The target is a carrier domain-containing protein from Actinomycetes, and the sequence used here may represent just one domain. The site combines a largely hydrophobic helical surface with neighbouring loops. The binder is an antibody Fv. Every structure described, and every gain, loss or lack of effect, is a computational estimate rather than a measurement.

Target sequence: MSDQPTTAPVTAESIEQALLSFLEERTKTAVPPTQDLFASGLVSSMFAMELVVHLEQHYEVAIVGADLKLDNFRTVRQMTELVLRLRDASAAVGGA

Starting design: VH: EVQLLESGGGLVQPGGSLRLSCAASGFTFSDSDMSWVRQAPGKGLEWVSAIFVIGGETYYADSVKGRFTISRDNSKNTLYLQMNSLRAEDTAVYYCVKDLFFLQFSDDDDVGSWGRGTTVTVSS VL: QSVLTQPPSVSEAPGQRVTIACSGSSSNIGSFYVSWYQQLPGKAPTLLIYYTRRRASGVSDRFSGSKSGTSASLAISGLQSEDEADYYCAAYDSSTRSLVFGGGTKVTVL

Here is the predicted structure of the unmutated complex.
């Protein structure tokens, strides 16, 4: 694969790996990307408040309104998808 | 309709104990994070404690840690606050509050409901 | 002293607009949503605003919330005598892992 991006890539894989590492550091537990973080008891409601901060600051996105629904934070994969959607929406507005 | 009814307040001497109750109805109690907030006479609001659905984890303000214990009985739709080693500065109206942190773990959209409060007076 | 700072009182004539400031820090308002509560004299608090801007069910569109940086604001337009109350801001604070309230602002309608 020889396709070369014009900027440093932020990809689903890179976001997912960063979030897995962040959670492993904080919970001391290896976490599959599809594991329900709340039903499993790995993430508390207060830690979820801190996750919102982490995502906003690390990826420079705003998480407001409907984006704060629990389903967007239930798994690492869902948080990865949320971050990608918010970055794409921000890039599209800024590129106009 | 969400209803929260606090009880168990009263007059108690310093060093004494009280147990507050909050009877809940109109929502799925077991799916809701619950909190206690207090208001001293003529003062503002102070968060006291919370109990979360996930893991049954409990949190306390520093001012009450070690003296107060929050708990719930989901079979009775009741939230409790056991208050030990009471001090004069614990004198307040105590409110039961549903979903004070606004993380929605259920489909219930009725967040941030408050009871009418129960009064605790700690005086010699 | 409250972690979040509010003016102790504001006053305006009926029909005018008031704003209530709520100053915090990066560990609370700067990172987390703000909620606002109305407390009518002798009553329990009721939720006005959550998620910084979203009105609770049944709350008039005369009430609006916003934030910029580490400061939040509640605005009341078309001020009416029934708006006389104490108003509190609140936010999660990650440094203390607790919910923190402002000291409250008494709104007086002149």
């Amino acid at each position: 694969m020889s396709d070369q991006p014009t900027t440093a890539p932020v990809t689903a894989e890179s976001i997912e790996q960063a979030l897995l590492s962040f959670l492993e550091e904080r919970t001391k537990t290896a976490v599959p990307p599809t594991q329900d973080l709340f039903a499993s008891g790995l993430v508390s409601s207060m830690f979820a408040m801190e996750l919102v901060v982490h995502l906003e600051q690390h990826y420079e996105v705003a998480i407001v309104g409907a984006d704060l629904k629990l389903d967007n934070f239930r798994t690492v994969r869902q948080m990865t998808e949320l971050v990608l959607r918010l970055r794409d929406a921000s890039a599209a507005v800024g590129g106009a | 309709e969400v209803q929260l009814l606090e009880s168990g307040g009263g007059l108690v001497q310093p060093g004494g104990s009280l147990r507050l109750s909050c009877a809940a109805s109109g929502f799925t109690f077991s799916d809701s994070d619950m909190s206690w907030v207090r208001q001293a006479p003529g003062k503002g609001l102070e968060w006291v404690s919370a109990i979360f659905v996930i893991g049954g984890e409990t949190y306390y303000a520093d001012s009450v840690k070690g003296r107060f214990t929050i708990s719930r009985d989901n079979s009775k739709n009741t939230l409790y606050l056991q208050m030990n080693s009471l001090r004069a500065e614990d004198t307040a109206v105590y409110y039961c509050v549903k979903d004070l942190f606004f993380l929605q773990f259920s489909d219930d959209d009725d967040v941030g409901s408050w009871g009418r409060g129960t009064t605790v007076t700690v005086s010699s | 002293q409250s972690v979040l700072t509010q003016p102790p009182s504001v006053s305006e004539a009926p029909g005018q607009r008031v704003t209530i400031a709520c100053s915090g820090s990066s560990s609370n308002i700067g990172s987390f949503y703000v909620s606002w509560y109305q407390q009518l004299p002798g009553k329990a608090p009721t939720l006005l605003i959550y998620y910084t801007r979203r009105r609770a069910s049944g709350v008039s569109d005369r009430f609006s919330g916003s934030k910029s940086g580490t400061s939040a604001s509640l605005a009341i337009s078309g001020l009416q005598s029934e708006d006389e109350a104490d108003y509190y801001c609140a936010a999660y604070d990650s440094s203390t892992r607790s919910l923190v309230f402002g000291g409250g602002t008494k709104v007086t309608v002149l």

Antibody residues carry the prefix H: or L: for the heavy or light chain, and target residues have none. Numbering is sequential along each chain and follows no antibody scheme. The target's helices present F38, M46, M49, V52, V53, L70 and F73 alongside polar S45, E50 and E56, while its loops supply S44, G65, L68 and K69. Each variant is made from, and compared with, the current lead, initially the starting design.

## Variant 1: H:I54F and L:Y51W

Together, H:I54F and L:Y51W leave predicted affinity about the same. H:F54 keeps the isoleucine's contact with F38 and also reaches L70, while L:W51 stays on L68 and adds G65. The larger rings touch more of the target without evident benefit, and neither is kept.

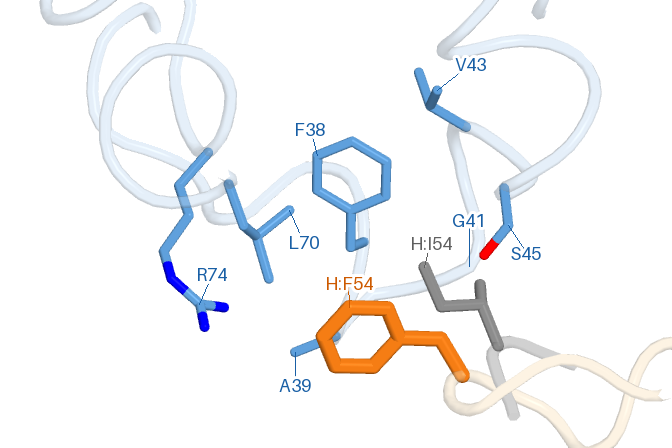
H:I54F is shown near F38, S45 and L70, with the old side chain gray, the new one orange and target residues blue. The close-ups each come from a single predicted structure, whose polar contacts are dashed; the text follows the consensus of the predictions, so the two can differ.

## Variant 2: H:F101L and L:Y51R

With H:F101L and L:Y51R, the modelled interaction holds steady. The original rings rest on M46 and L68, respectively, and their replacements only graze those residues. The pose shifts, however, and H:F105 gains contacts with A48 and F73, which may compensate. The lead is unchanged.

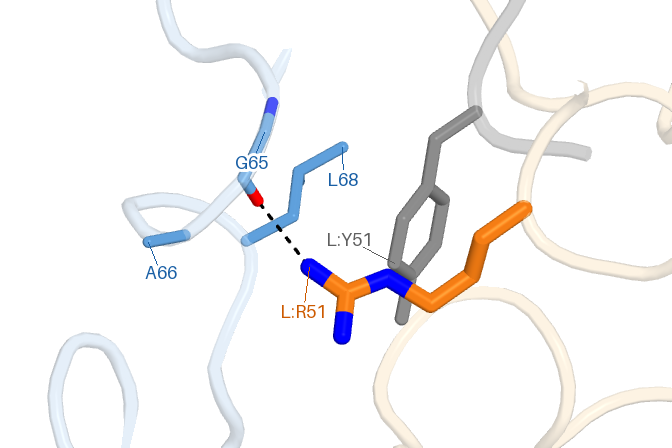
L:Y51R is shown beside G65, A66 and L68.

## Variant 3: H:E57D, L:S31G and L:Y33F

The combination of H:E57D, L:S31G and L:Y33F is expected neither to help nor to hurt. The shorter acid at H:57 trades packing on S44 for hydrogen bonds to S45, and glycine at L:31 loosens the contact with V53. L:Y33 lies against V64 and L68 and hydrogen-bonds to the backbone of I63 and V64, whereas phenylalanine, lacking the hydroxyl, sits on V52 and E56. These exchanges may balance out, and none is carried forward.

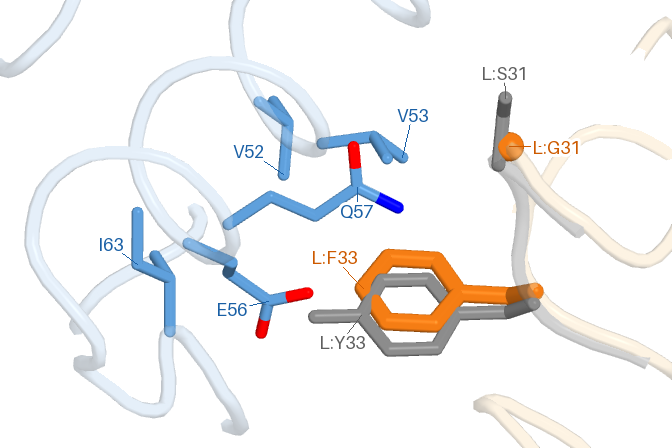
L:Y33F and L:S31G appear near V52, V53, E56 and Q57, with the old binder overlaid on the new pose.

## Variant 4: H:Y59L and H:D109G

By the model, a design with H:Y59L and H:D109G is about as likely to bind as the current lead. Leucine meets M46 as tyrosine does, suggesting that this contact needs no aromatic ring. Neither residue at H:109 engages the target consistently. Both mutations are set aside.

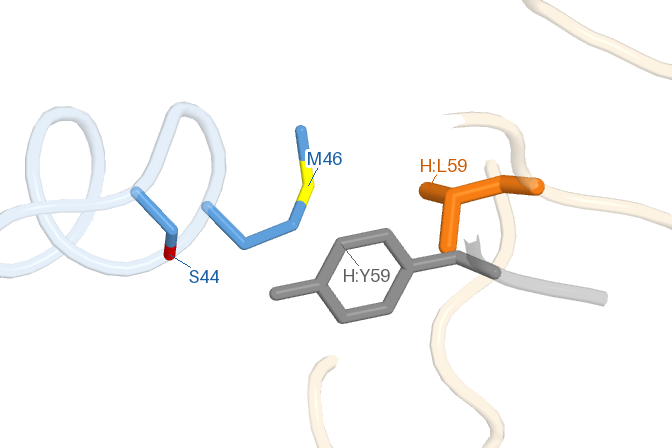
H:Y59L is shown with S44 and M46.

## Variant 5: L:Y33F

On its own, L:Y33F makes little difference to predicted affinity. The ring again gives up the loop around V64, this time for V52, V53 and E56. Packing on the helix plausibly offsets the lost hydrogen bonds. The lead keeps its tyrosine.

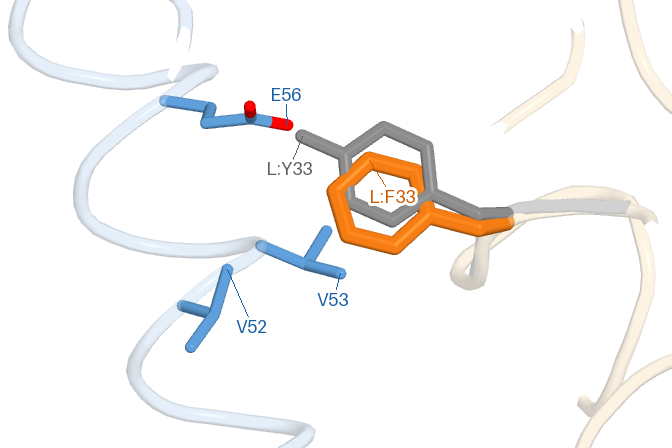
L:Y33F is shown against V52, V53 and E56, with the old binder superimposed on the new pose.

## Variant 6: L:R97F

L:R97F is expected to be neutral. Arginine and phenylalanine both merely brush M46, so the ring seems to find little surface to bury. The starting design remains the current lead.

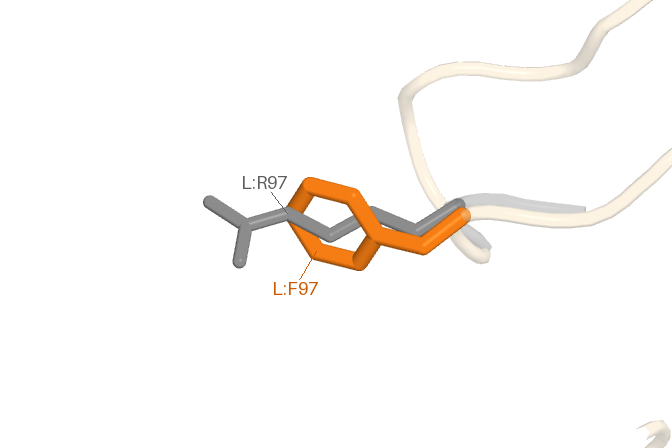
L:R97F is shown with the old binder overlaid on the new pose and no target residue close enough to draw.

## Variant 7: H:I54L, H:Y59R and H:F105A

Combining H:I54L, H:Y59R and H:F105A is expected to reduce affinity. The original residues cover F38, M46 and L70, respectively, but the variant cannot be placed reliably, so its contacts are unknown. Removing a ring and putting a charge near methionine could both cost hydrophobic packing, though no single mutation can be blamed. All three are dropped.

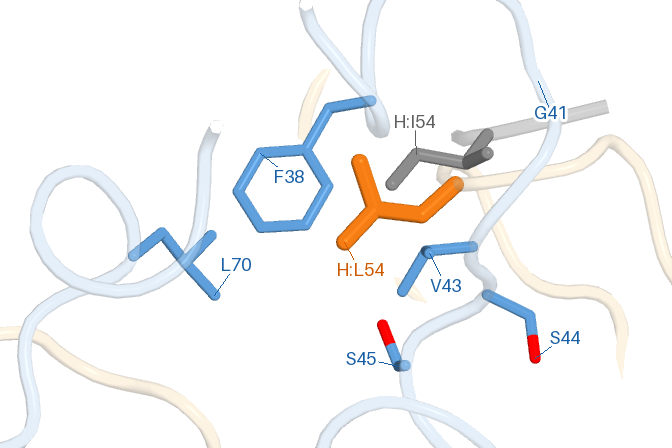
H:I54L is shown with F38, S45 and L70.

## Variant 8: H:F105Y and L:R97E

With H:F105Y and L:R97E, the modelled interaction gets stronger. Tyrosine preserves the phenylalanine's contact with L70, and glutamate, like arginine, only skims M46. These contacts do not explain the gain, which could come from the added hydroxyl, the charge reversal or both. This variant becomes the current lead.

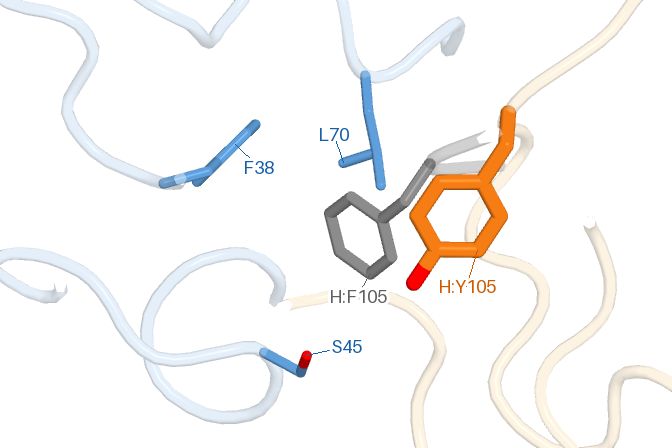
H:F105Y is shown among F38, S45 and L70.

## Variant 9: H:F102P

H:F102P is expected to hurt. Neither residue makes a lasting target contact, but their neighbours in CDR-H3 lose theirs: the backbone hydrogen bond from H:Q104 to L70, the packing of H:Y105 on L70, and the salt bridge between H:D107 and K69. Proline restricts the backbone and, in this setting, may bend the loop unfavorably. The lead stays as it is.

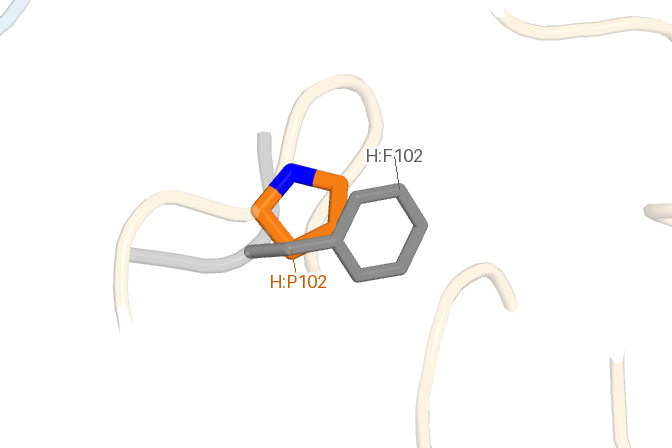
H:F102P is shown with no target residue near enough to draw.

## Variant 10: H:E57D, H:F101Y and H:S106D

H:E57D, H:F101Y and H:S106D together make the design less likely to bind, by the model. In the current lead, H:E57 already hydrogen-bonds to S45, so aspartate retains that bonding but loses the packing on S44. The ring at H:101 stays on M46 and M49, and H:106 loses its light touch on K69. H:I54 gains contacts with S45 and L70, apparently too little to compensate. The cause is not isolated, and the set is discarded.

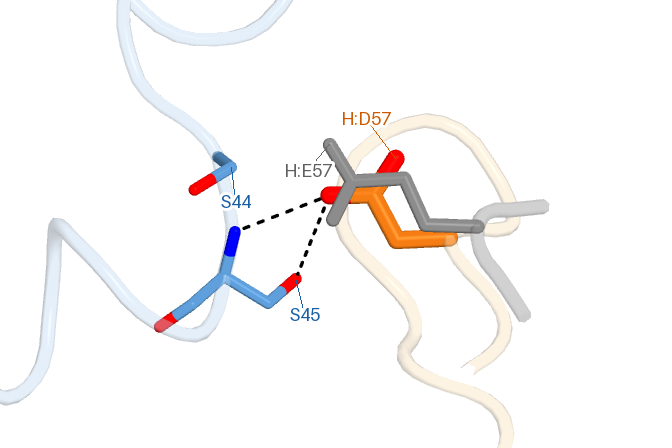
H:E57D is shown next to S44 and S45.

## Variant 11: L:Y51D

Predicted affinity is essentially unchanged by L:Y51D. The small acid surrenders most of the tyrosine's contact with L68. Meanwhile L:F32 reaches V53, and L:Y33 picks up L68 and a hydrogen bond to the I63 backbone, perhaps making up the difference. The mutation is not retained.

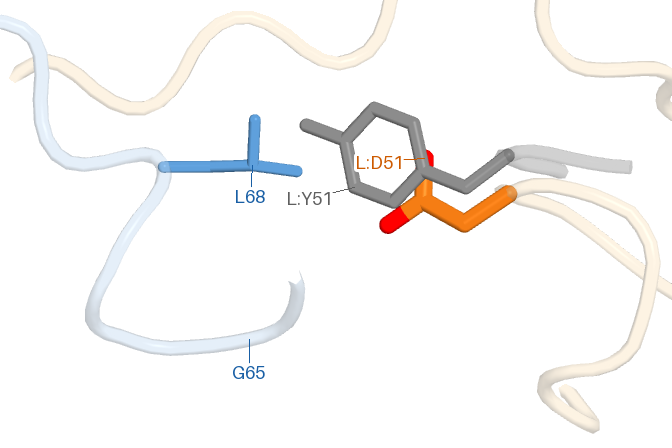
L:Y51D is shown beside G65 and L68.

## Variant 12: H:Q104R

H:Q104R is expected to enhance affinity. The main-chain hydrogen bond with L70 persists, while the packing moves from K69 to L68. Arginine's long aliphatic stem may suit the leucine, and its positive charge may steer it away from the lysine. The mutation joins the current lead.

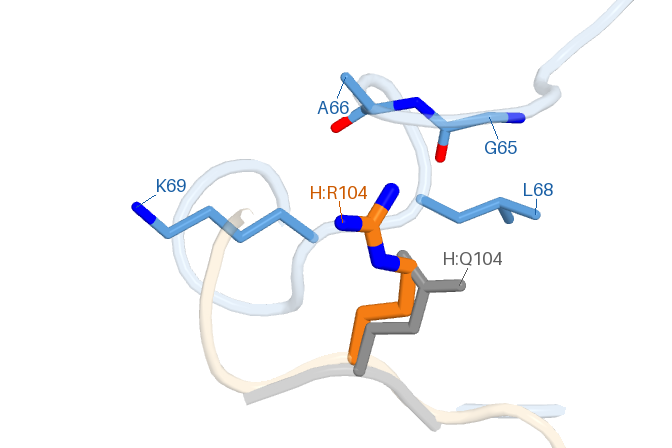
H:Q104R is shown with G65, A66, L68 and K69.

## Variant 13: H:D99E, H:F102P and L:Y33F

When H:D99E, H:F102P and L:Y33F come together, the modelled interaction gets much stronger. Neither acid at H:99 holds a target contact. H:P102 now rests on M49, where the phenylalanine has no steady partner. L:F33 loses the tyrosine's hydrogen bond to E56 but still lies on V52 and E56, and adds V53.

The surrounding contacts rearrange too. H:F52 moves from M46 to M49, H:L103 leaves S45 and M49, and H:I54 gains packing on L70 and a backbone hydrogen bond to S45.

Taken singly in earlier leads, H:F102P is predicted to hurt and L:Y33F to be neutral. The gain therefore may depend on H:D99E, on the combination, or on the mutations adopted since. All three pass into the current lead.

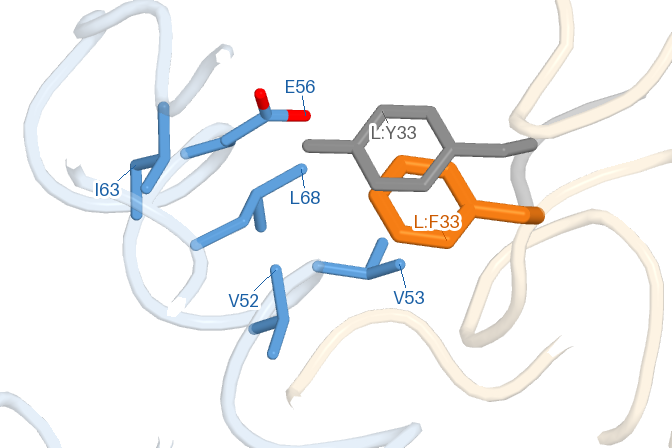
L:Y33F is shown among V52, V53, E56, I63 and L68.

## Variant 14: L:S31G

L:S31G is expected to reduce affinity sharply. Serine sits against E50, whereas glycine scarcely reaches E50 or V53. Lost packing and a more flexible CDR-L1 may both contribute. The same mutation is tolerated within variant 3, made from a lead whose serine faces V53, so its cost seems to depend on context. Serine stays.

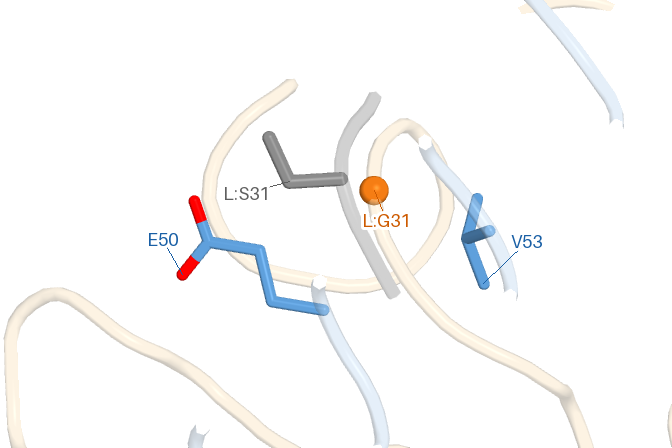
L:S31G is shown near E50 and V53.

## Variant 15: H:Y105M

By the model, H:Y105M makes binding far less likely. The tyrosine now lies on G65, while methionine makes only glancing contact with K69. H:F52 and H:F101 turn to M46 at the expense of M49 and S45, respectively, L:F32 gains V53, and H:I54 loses its hydrogen bond to S45. A flat ring probably fits the exposed backbone at glycine better than a flexible chain does. The mutation is not kept.

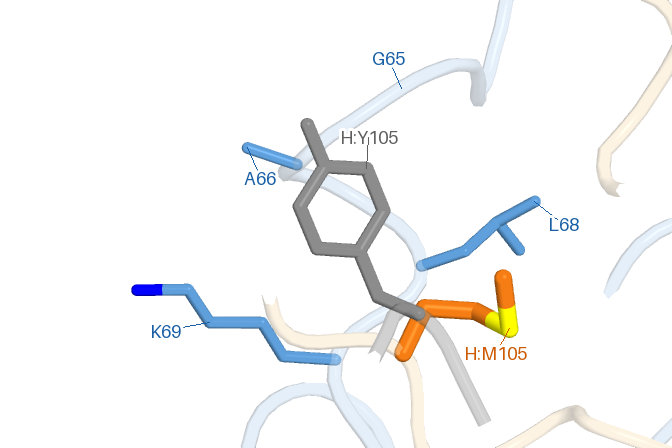
H:Y105M is shown with G65, A66, L68 and K69.

## The final design

Variant 13 is the best design overall, with predicted binding far stronger than at the start. It carries H:D99E, H:F102P, H:Q104R, H:F105Y, L:Y33F and L:R97E.

Final sequence: VH: EVQLLESGGGLVQPGGSLRLSCAASGFTFSDSDMSWVRQAPGKGLEWVSAIFVIGGETYYADSVKGRFTISRDNSKNTLYLQMNSLRAEDTAVYYCVKELFPLRYSDDDDVGSWGRGTTVTVSS VL: QSVLTQPPSVSEAPGQRVTIACSGSSSNIGSFFVSWYQQLPGKAPTLLIYYTRRRASGVSDRFSGSKSGTSASLAISGLQSEDEADYYCAAYDSSTESLVFGGGTKVTVL

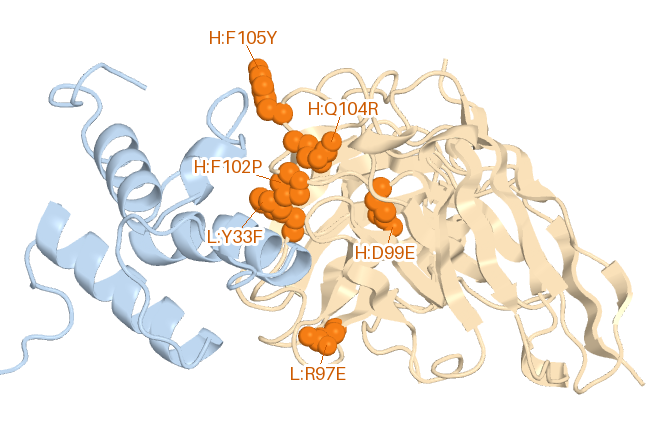
The final complex shows the target in pale blue and the binder in pale orange, with side chains that differ from the start as orange spheres.

## What the target wants from a binder

The predictions favor hydrophobic cover for the helical surface. Aromatic H:F52, H:Y59, H:F101, L:F32 and L:Y92 gather with H:P102 around the M46 and M49 patch. Aliphatic H:I54 and H:L103 meet F38 and L70, and L:F33 covers V52 and V53. Hydrogen bonds appear to position this packing, linking H:E57 and the H:I54 backbone to S45, the H:L103 backbone to L70, and the L:G30 backbone to Q57.

Around this core, the model prefers arginine to glutamine at H:104, tyrosine to methionine at H:105, and serine to glycine at L:31. Larger rings at H:54 and L:51 bring no predicted advantage as a pair. The predictions argue against removing the ring at H:105 or the side chain at L:31, and support proline at H:102 only alongside the other mutations of the final design.